# Tuning a minibinder against a nematode globin

The target was a globin family profile domain-containing protein from *Romanomermis culicivorax*.

Target sequence: MTFRAFVDRILDTITDGEIEILQTTFQDLLSTDMKKIGMDSFLVLMSHYPQYKQLWSQFRFIPDSSLINAPELQNFAQIYMGSLQCVITQFSDRQLIIETLERISKAHFNKKIKRYHIEHLLPCFLEIMERKNKGPLDNEVKKAWSNLFSIIASIVEQYK

Starting minibinder: MSKKYSEEKVEKIIEKIEYLIENYDDMSEEEKSEKLDKIMKGVQKSNNKKVLSKLLQLIPIVF

Modelled complex:
Amino acid sequence: MTFRAFVDRILDTITDGEIEILQTTFQDLLSTDMKKIGMDSFLVLMSHYPQYKQLWSQFRFIPDSSLINAPELQNFAQIYMGSLQCVITQFSDRQLIIETLERISKAHFNKKIKRYHIEHLLPCFLEIMERKNKGPLDNEVKKAWSNLFSIIASIVEQYK
Amino acid sequence: MSKKYSEEKVEKIIEKIEYLIENYDDMSEEEKSEKLDKIMKGVQKSNNKKVLSKLLQLIPIVF
């Protein structure tokens, strides 16, 4: 099975209801604060897993106390959140979403990023979403985002 | 008419992304951050397929 055929198949595991939840959540909760949400998610990740900073040469030698204001992290976080926006908005364009997921997977492969790194990011991202929401997220929202991250993690793992 | 208004905003955002791509290696990290702030505002407001497709060209450059 080709990589794009695998991506095409695994995209069928997300439901229309979950897609709607992802799109609504992104628009209503994330879209006006993408840089901060991306930065805070990554800062939480590196707080729990200090060794993960080593995966990115542009962060590797920045002291943890300096990361909060580092333009390197700001630039990364904005493109990361933009990539999520691309995936979430492209479910109706199968050719485009497959191309997007391939580009994302190649970037992770080049950095030696594995499935478990992505799985560890999900709780960090959900924590930041709850801070933005100023309260707990509905279980259906958490489930939709968990499924998205699981799909991405599976696709990244398949990429060679 | 509203599509034509959106198309002008879309073209301006795409031009900003293209400028960032072409000059990325020659910019300071602070300059990149300033340009990205403006670009991502436009990306967010437009939510446009052409803008998003152009933005993807930054993935291999930034990552």
């Amino acid at each position: 099975m080709t990589f794009r055929a695998f991506v095409d198949r695994i995209l069928d595991t997300i439901t229309d209801g979950e897609i709607e939840i992802l799109q609504t959540t992104f628009q209503d909760l994330l879209s006006t604060d993408m840089k901060k949400i991306g930065m805070d998610s990554f800062l939480v990740l590196m707080s729990h897993y200090p060794q993960y900073k080593q995966l990115w040469s542009q962060f590797r030698f920045i002291p943890d106390s300096s990361l909060i204001n580092a333009p390197e992290l700001q630039n990364f976080a904005q493109i990361y959140m933009g990539s999520l926006q691309c995936v979430i908005t492209q479910f109706s364009d199968r050719q485009l979403i497959i191309e997007t997921l391939e580009r994302i997977s190649k970037a992770h492969f080049n950095k030696k990023i594995k499935r478990y790194h992505i799985e560890h990011l999900l709780p960090c991202f959900l924590e930041i979403m709850e801070r933005k929401n100023k309260g707990p997220l509905d279980n259906e929202v958490k489930k939709a985002w968990s499924n998205l991250f699981s799909i991405i993690a599976s696709i990244v793992e398949q990429y060679k | 008419m509203s599509k034509k208004y959106s198309e002008e905003k879309v073209e301006k955002i795409i031009e900003k992304i293209e400028y960032l791509i072409e000059n990325y290696d020659d910019m300071s990290e602070e300059e990149k951050s300033e340009k990205l702030d403006k670009i991502m505002k436009g990306v967010q407001k437009s939510n446009n397929k052409k803008v998003l497709s152009k933005l993807l060209q930054l993935i291999p450059i930034v990552f």

All structures and binding effects here are computational predictions, not experimental measurements.

## Design 1: Q44H + L58M + V62I

Predicted affinity after Q44H + L58M + V62I was essentially unchanged, so the starting binder remained the template, the best design so far. On binder helix 2, H44 traded the target's S31 for L30 and M81, kept M34 and hydrogen-bonded to Q85. On helix 3, M58 and I62 still touched the target's I79, with I62 also reaching F76 and Q58. The extra contacts brought no net gain.

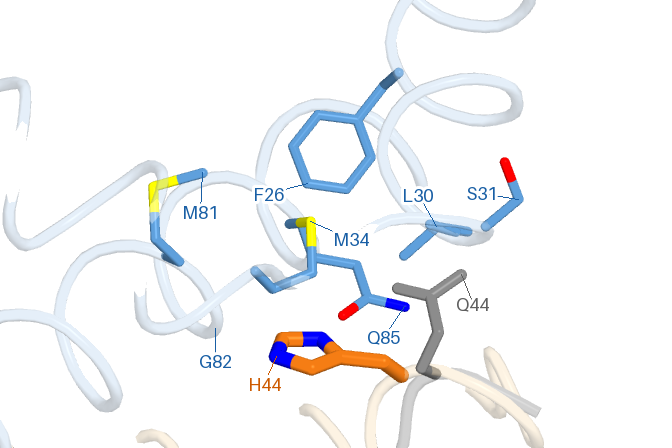
Q44H with target L30, M34, M81 and Q85; the old side chain is gray, the new one orange and the target's residues blue. These views use one predicted model apiece and draw its polar contacts as dashes; some don't hold up in repeat predictions, and the text doesn't count them.

## Design 2: S33A + M40V

Under S33A + M40V, predicted affinity went down. Alanine lacks serine's hydroxyl, and this helix 2 position lost its hydrogen bond to the target's Q74. The shorter V40 still touched target Q78, but binder D37 stopped hydrogen-bonding to it. Either replacement could have been responsible.

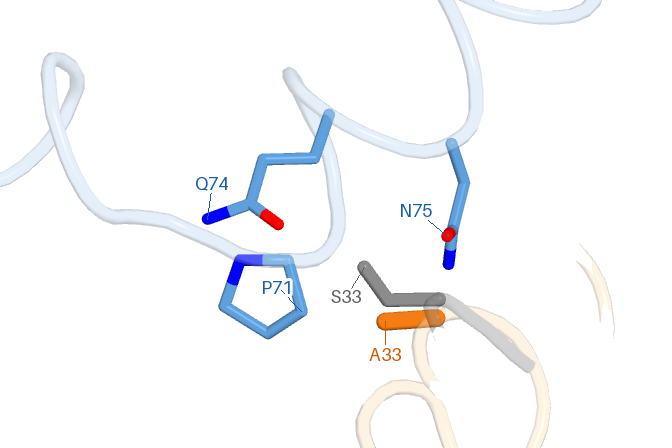
S33A with target P71, Q74 and N75.

## Design 3: V43Q

The replacement V43Q brought a decline in computed binding. Valine, late in helix 2, had only grazed the target's Q85, and glutamine found no lasting partner. Binder L52 also lost touch with Q85, so a polar side chain may have unsettled the local packing.

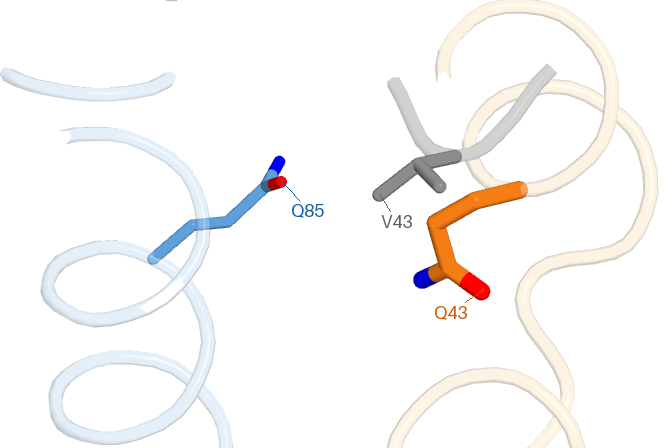
V43Q with target Q85.

## Design 4: Q44F

What Q44F did, basically, was boost predicted binding by a large margin, making this the new template. Glutamine had rested against the target's S31 and M34. Phenylalanine settled among L30, M34, Q78, M81 and G82, with a backbone hydrogen bond to Q85. A large nonpolar ring probably suited this leucine- and methionine-lined patch better than an amide or the more polar histidine.

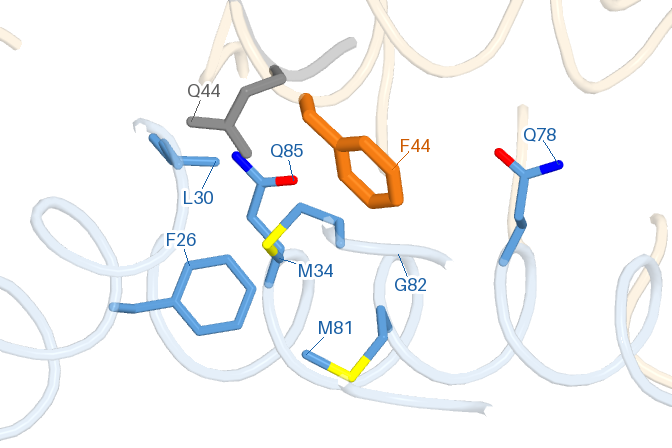
Q44F with target L30, M34, Q78, M81, G82 and Q85.

## Design 5: M1N

M1N was a probable wash for binding. Neither methionine nor asparagine at the binder's N-terminus held any contact with the target, and the template stayed.

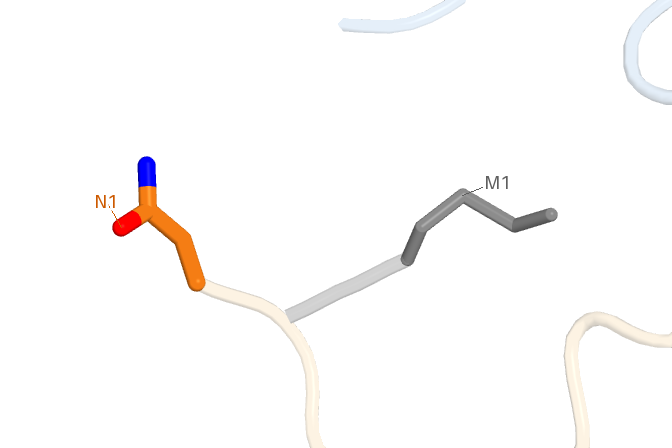
M1N, with the old binder laid onto the new pose and no target residue close enough to draw.

## Design 6: E29N

The E29N variant was predicted to associate about as readily as the template and was not kept. Asparagine removed a negative charge from helix 2 near the target's E72 and hydrogen-bonded to that residue, but gave up a hydrogen bond to N75. The effects may have cancelled.

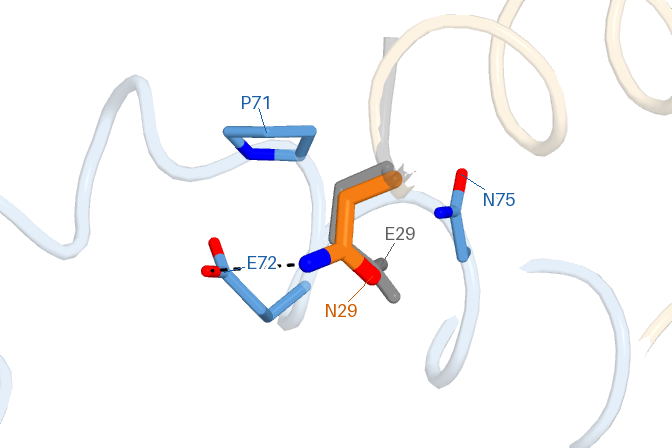
E29N with target P71, E72 and N75.

## Design 7: S2Y

Modelled affinity after S2Y was about the same. Serine, in the binder's N-terminal loop, had merely brushed the target's Q27. Tyrosine lay against Q27 and L30 and hydrogen-bonded to the S31 backbone, yet this was not enough to displace the template.

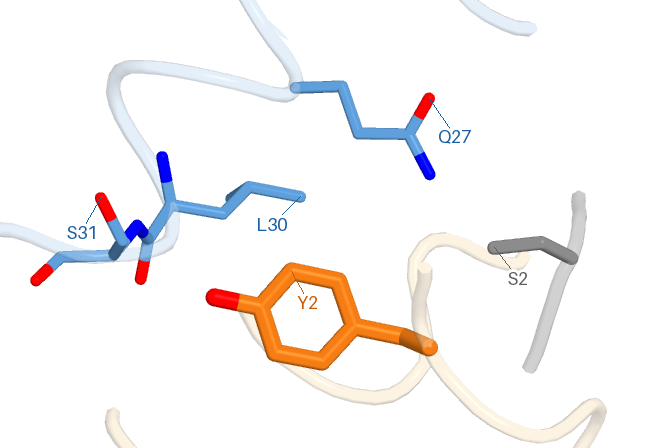
S2Y with target Q27, L30 and S31, the old binder laid onto the new pose.

## Design 8: L56I + I61V

Under L56I + I61V, predicted affinity held steady, and the template stood. On helix 3, I56 kept the target's C86 and T100 while exchanging S83 for R103 and I104. V61 met target K111, where isoleucine had only skimmed A107. Both replacements preserved nonpolar character, which may explain the tolerance.

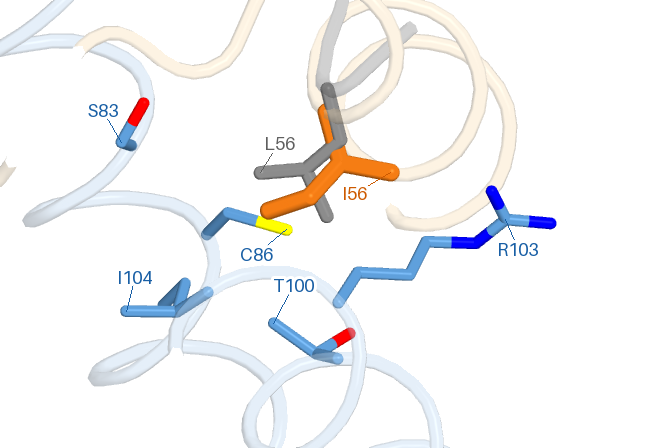
L56I with target S83, C86, T100, R103 and I104.

## Design 9: Y24R + F44L + F63G

With Y24R + F44L + F63G, the outcome was a steep decline in computed binding. L44 touched only the target's S31, abandoning the patch phenylalanine had filled. Glycine removed the C-terminal ring that had nestled among target L45, Y52, L55, W56, I113 and H117. On helix 1, R24 lost tyrosine's faint contact with target N75 and I79. The missing phenylalanines were the likeliest causes, though neither loss was tested alone.

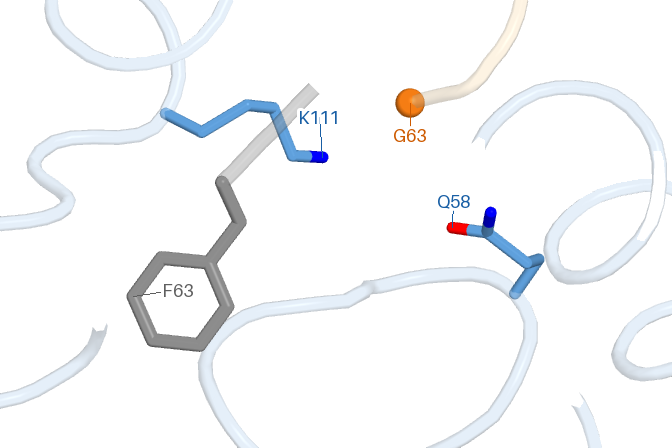
F63G with target Q58 and K111, the old binder laid onto the new pose.

## Design 10: S2Y + E29S + L52Q

Together, S2Y + E29S + L52Q boosted predicted binding, and all three entered the template. Y2 lay against the target's Q27 and L30, while the uncharged S29 hydrogen-bonded to E72. On helix 3, leucine had touched target Q85, C86 and T89; Q52 kept C86 and hydrogen-bonded to T89 and Q90. S2Y alone had been neutral, hinting that the gain needed one or both of the others.

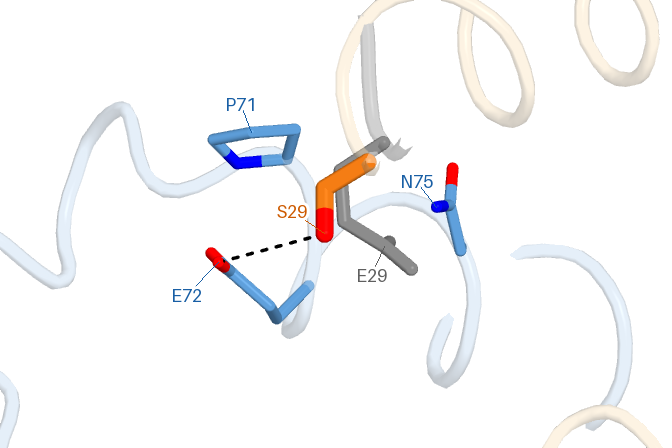
E29S with target P71, E72 and N75.

## Design 11: S33V + Q52D

S33V + Q52D meant a probable severe impairment of binding. V33 touched the target's P71 and Q74 but lost serine's hydrogen bonds to Q74 and N75. D52, shorter than glutamine and charged, kept target C86 but no longer bonded to T89 or Q90. Either set of lost polar contacts could have mattered.

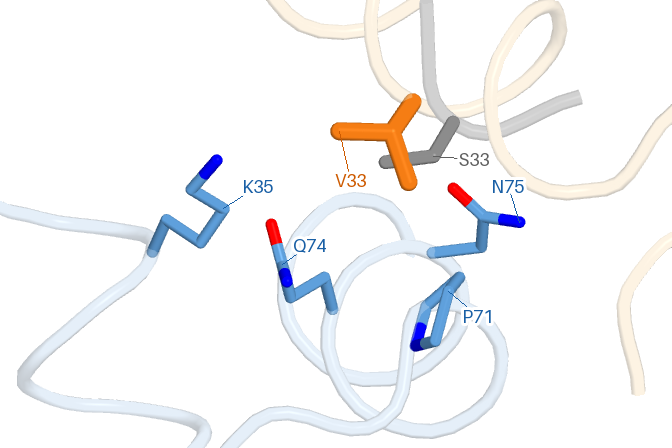
S33V with target K35, P71, Q74 and N75.

## Design 12: L55K

The L55K variant was predicted to associate far less readily than the template. Leucine on helix 3 had sat against the target's G82, where the absence of a side chain allows close packing. The lysine variant could not be placed reliably, so its contacts were uncertain, but burying a charge there would plausibly be costly.

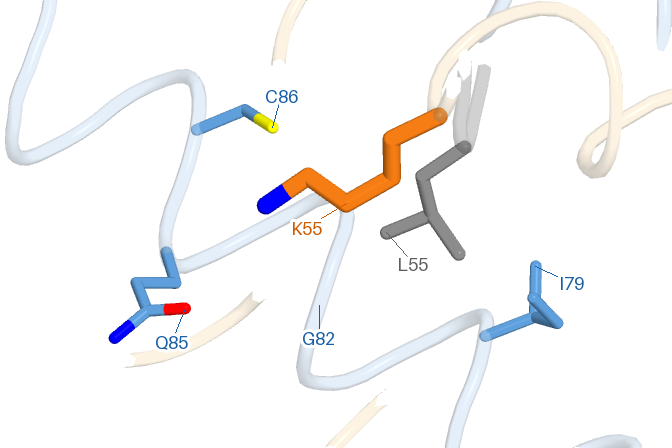
L55K with target I79, G82, Q85 and C86.

## Design 13: L55K + I59L

Predicted affinity after L55K + I59L was sharply reduced. This time K55 touched the target's G82 and C86 and hydrogen-bonded to Q85 and the G82 backbone. Position 59 moved from target A107 to I79, S83 and I104, while binder N47 lost its bonds to Q85 and T89. The new contacts apparently could not compensate for the lysine.

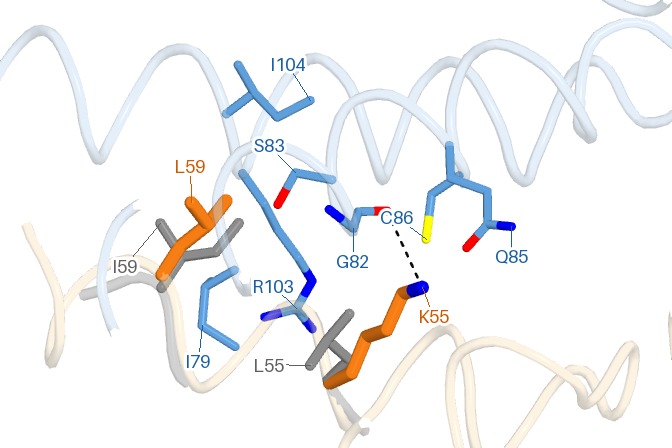
L55K + I59L with target I79, G82, S83, Q85, C86 and I104.

## Design 14: K49R + L56K + V62K

Under K49R + L56K + V62K, modelled affinity fell a long way, and the binder shifted on the target. R49 kept the salt bridge to target D93 but lost L96. K56 left C86 and paired with E99, and K62 lost valine's hold on N75 and I79. Charging two nonpolar positions on helix 3 probably cost more than the new salt bridge returned.

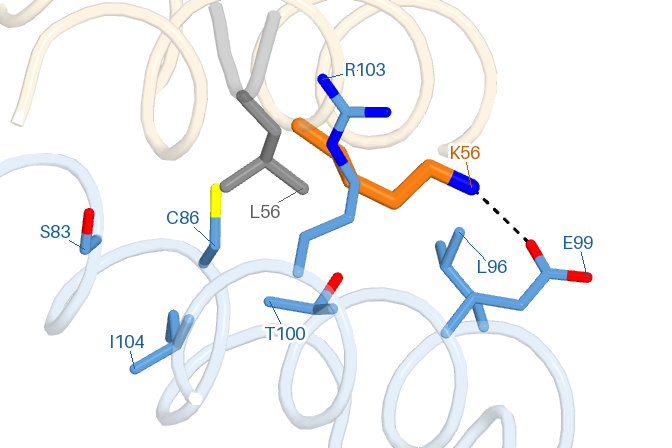
L56K with target C86, L96, E99, T100 and R103.

## Design 15: D37W

Introducing D37W produced a large decline in computed binding. Aspartate on helix 2 had formed a salt bridge with the target's K35 and a hydrogen bond with Q78. Tryptophan hardly reached either, and binder Y2 and F44 lost target L30. The site seemed to need charge pairing more than bulk.

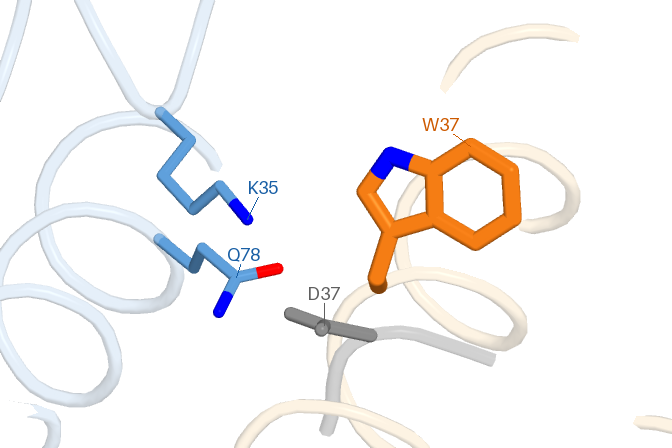
D37W with target K35 and Q78.

## Design 16: K32H + V43F

What K32H + V43F did was raise predicted binding, and both joined the template. On helix 2, H32 only grazed the target's N75, as lysine had. F43 reached further than valine, lying across target G82 and Q85, and binder S46 gained a backbone hydrogen bond to Q85, although N47 lost its bonds to Q85 and T89. The contacts pointed to the ring, but the replacements were made together.

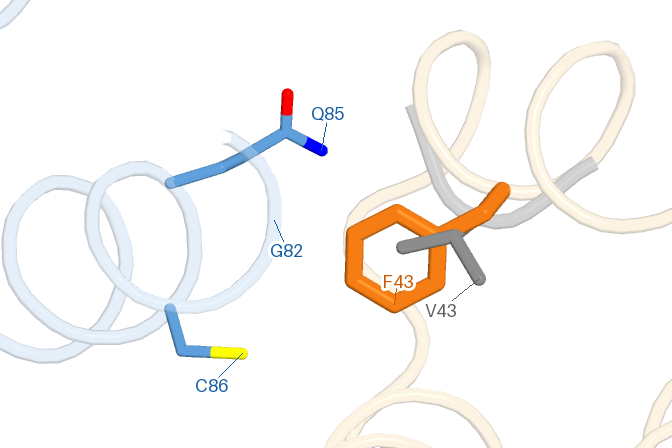
V43F with target G82, Q85 and C86.

## Design 17: L36N + S46Y + N47L

L36N + S46Y + N47L amounted to a probable impairment of binding. Leucine on helix 2 had fitted against the target's N75, Q78 and I79, which the polar N36 only skimmed. In the following loop, Y46 lost the backbone bond to target Q85, while L47 kept the contact with T89. The losses at binder positions 36 and 46 were both plausible causes.

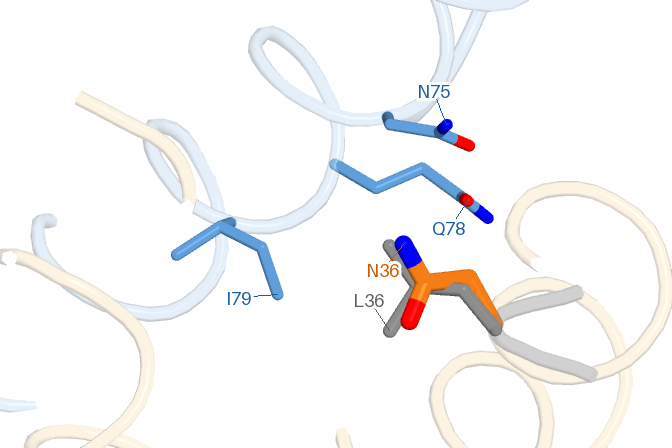
L36N with target N75, Q78 and I79.

## Design 18: S29T + L56Y + Q57Y

The S29T + L56Y + Q57Y variant was expected to associate much less readily than the template. T29 lost the hydrogen bond to the target's E72. Y56 kept R103 but gave up S83, C86 and T100, perhaps because its ring did not fit leucine's space. Y57 lost glutamine's slight contact with target R103. No single replacement could be blamed.

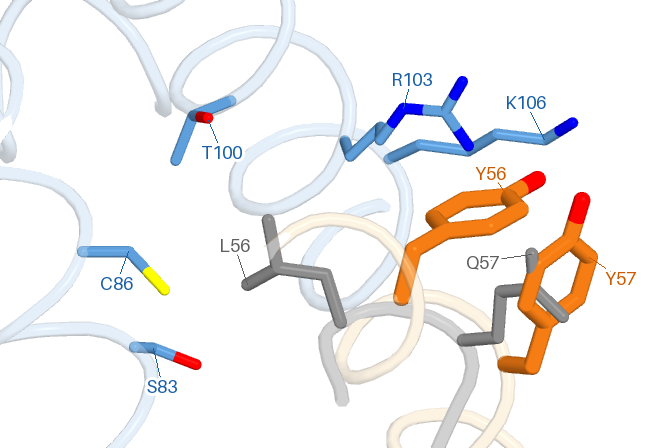
L56Y + Q57Y with target S83, C86, T100, R103 and K106.

## Design 19: F43Q

Predicted affinity after F43Q was reduced. Glutamine lost the target's G82 and only brushed Q85, while binder F44 slipped off target L30. This isolated position 43 and, echoing V43Q, suggested that it prefers a nonpolar side chain.

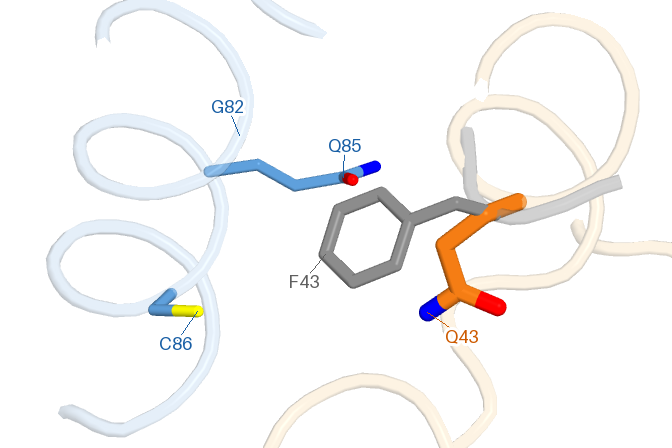
F43Q with target G82, Q85 and C86.

## The overall best

Design 16 finished on top, carrying S2Y + E29S + K32H + V43F + Q44F + L52Q. It was predicted to bind far better than the starting binder, with a confidently modelled interface.

Final sequence: MYKKYSEEKVEKIIEKIEYLIENYDDMSSEEHSEKLDKIMKGFFKSNNKKVQSKLLQLIPIVF

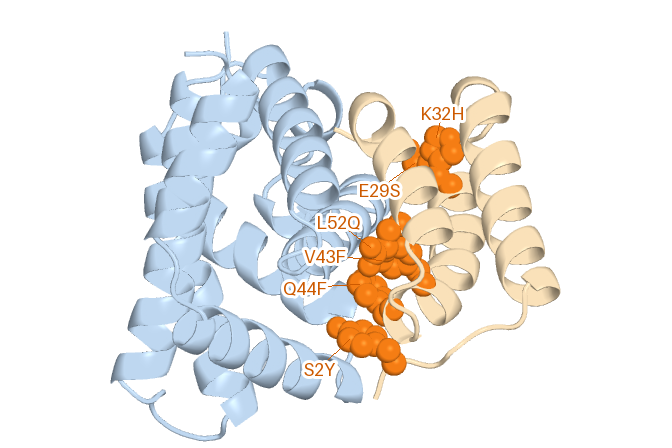
The final complex, with the target pale blue, the binder pale orange and side chains that differ from the start as orange spheres.

## What this target wants

The predictions favored a nonpolar core against the target helix running from N75 to T89. The clearest gain was binder F44, filling the patch of target L30, M34, M81 and G82, with F43 alongside on G82 and Q85. They also favored keeping L55 against target G82 and, on evidence from combined replacements, aliphatic side chains at binder positions 36, 56 and 62 and phenylalanine at 63.

Around that core, they favored matched polar partners, most clearly binder D37 for target K35 and Q78. Binder S33 for target Q74, S29 for E72, and Q52 for T89 and Q90 fitted the same pattern, though none of these serines or glutamines was tested alone.

The predictions argued against lysine on the nonpolar face of helix 3, glutamine at binder position 43, and trading the D37 salt bridge for bulk. Extra contacts alone often left predicted binding unchanged.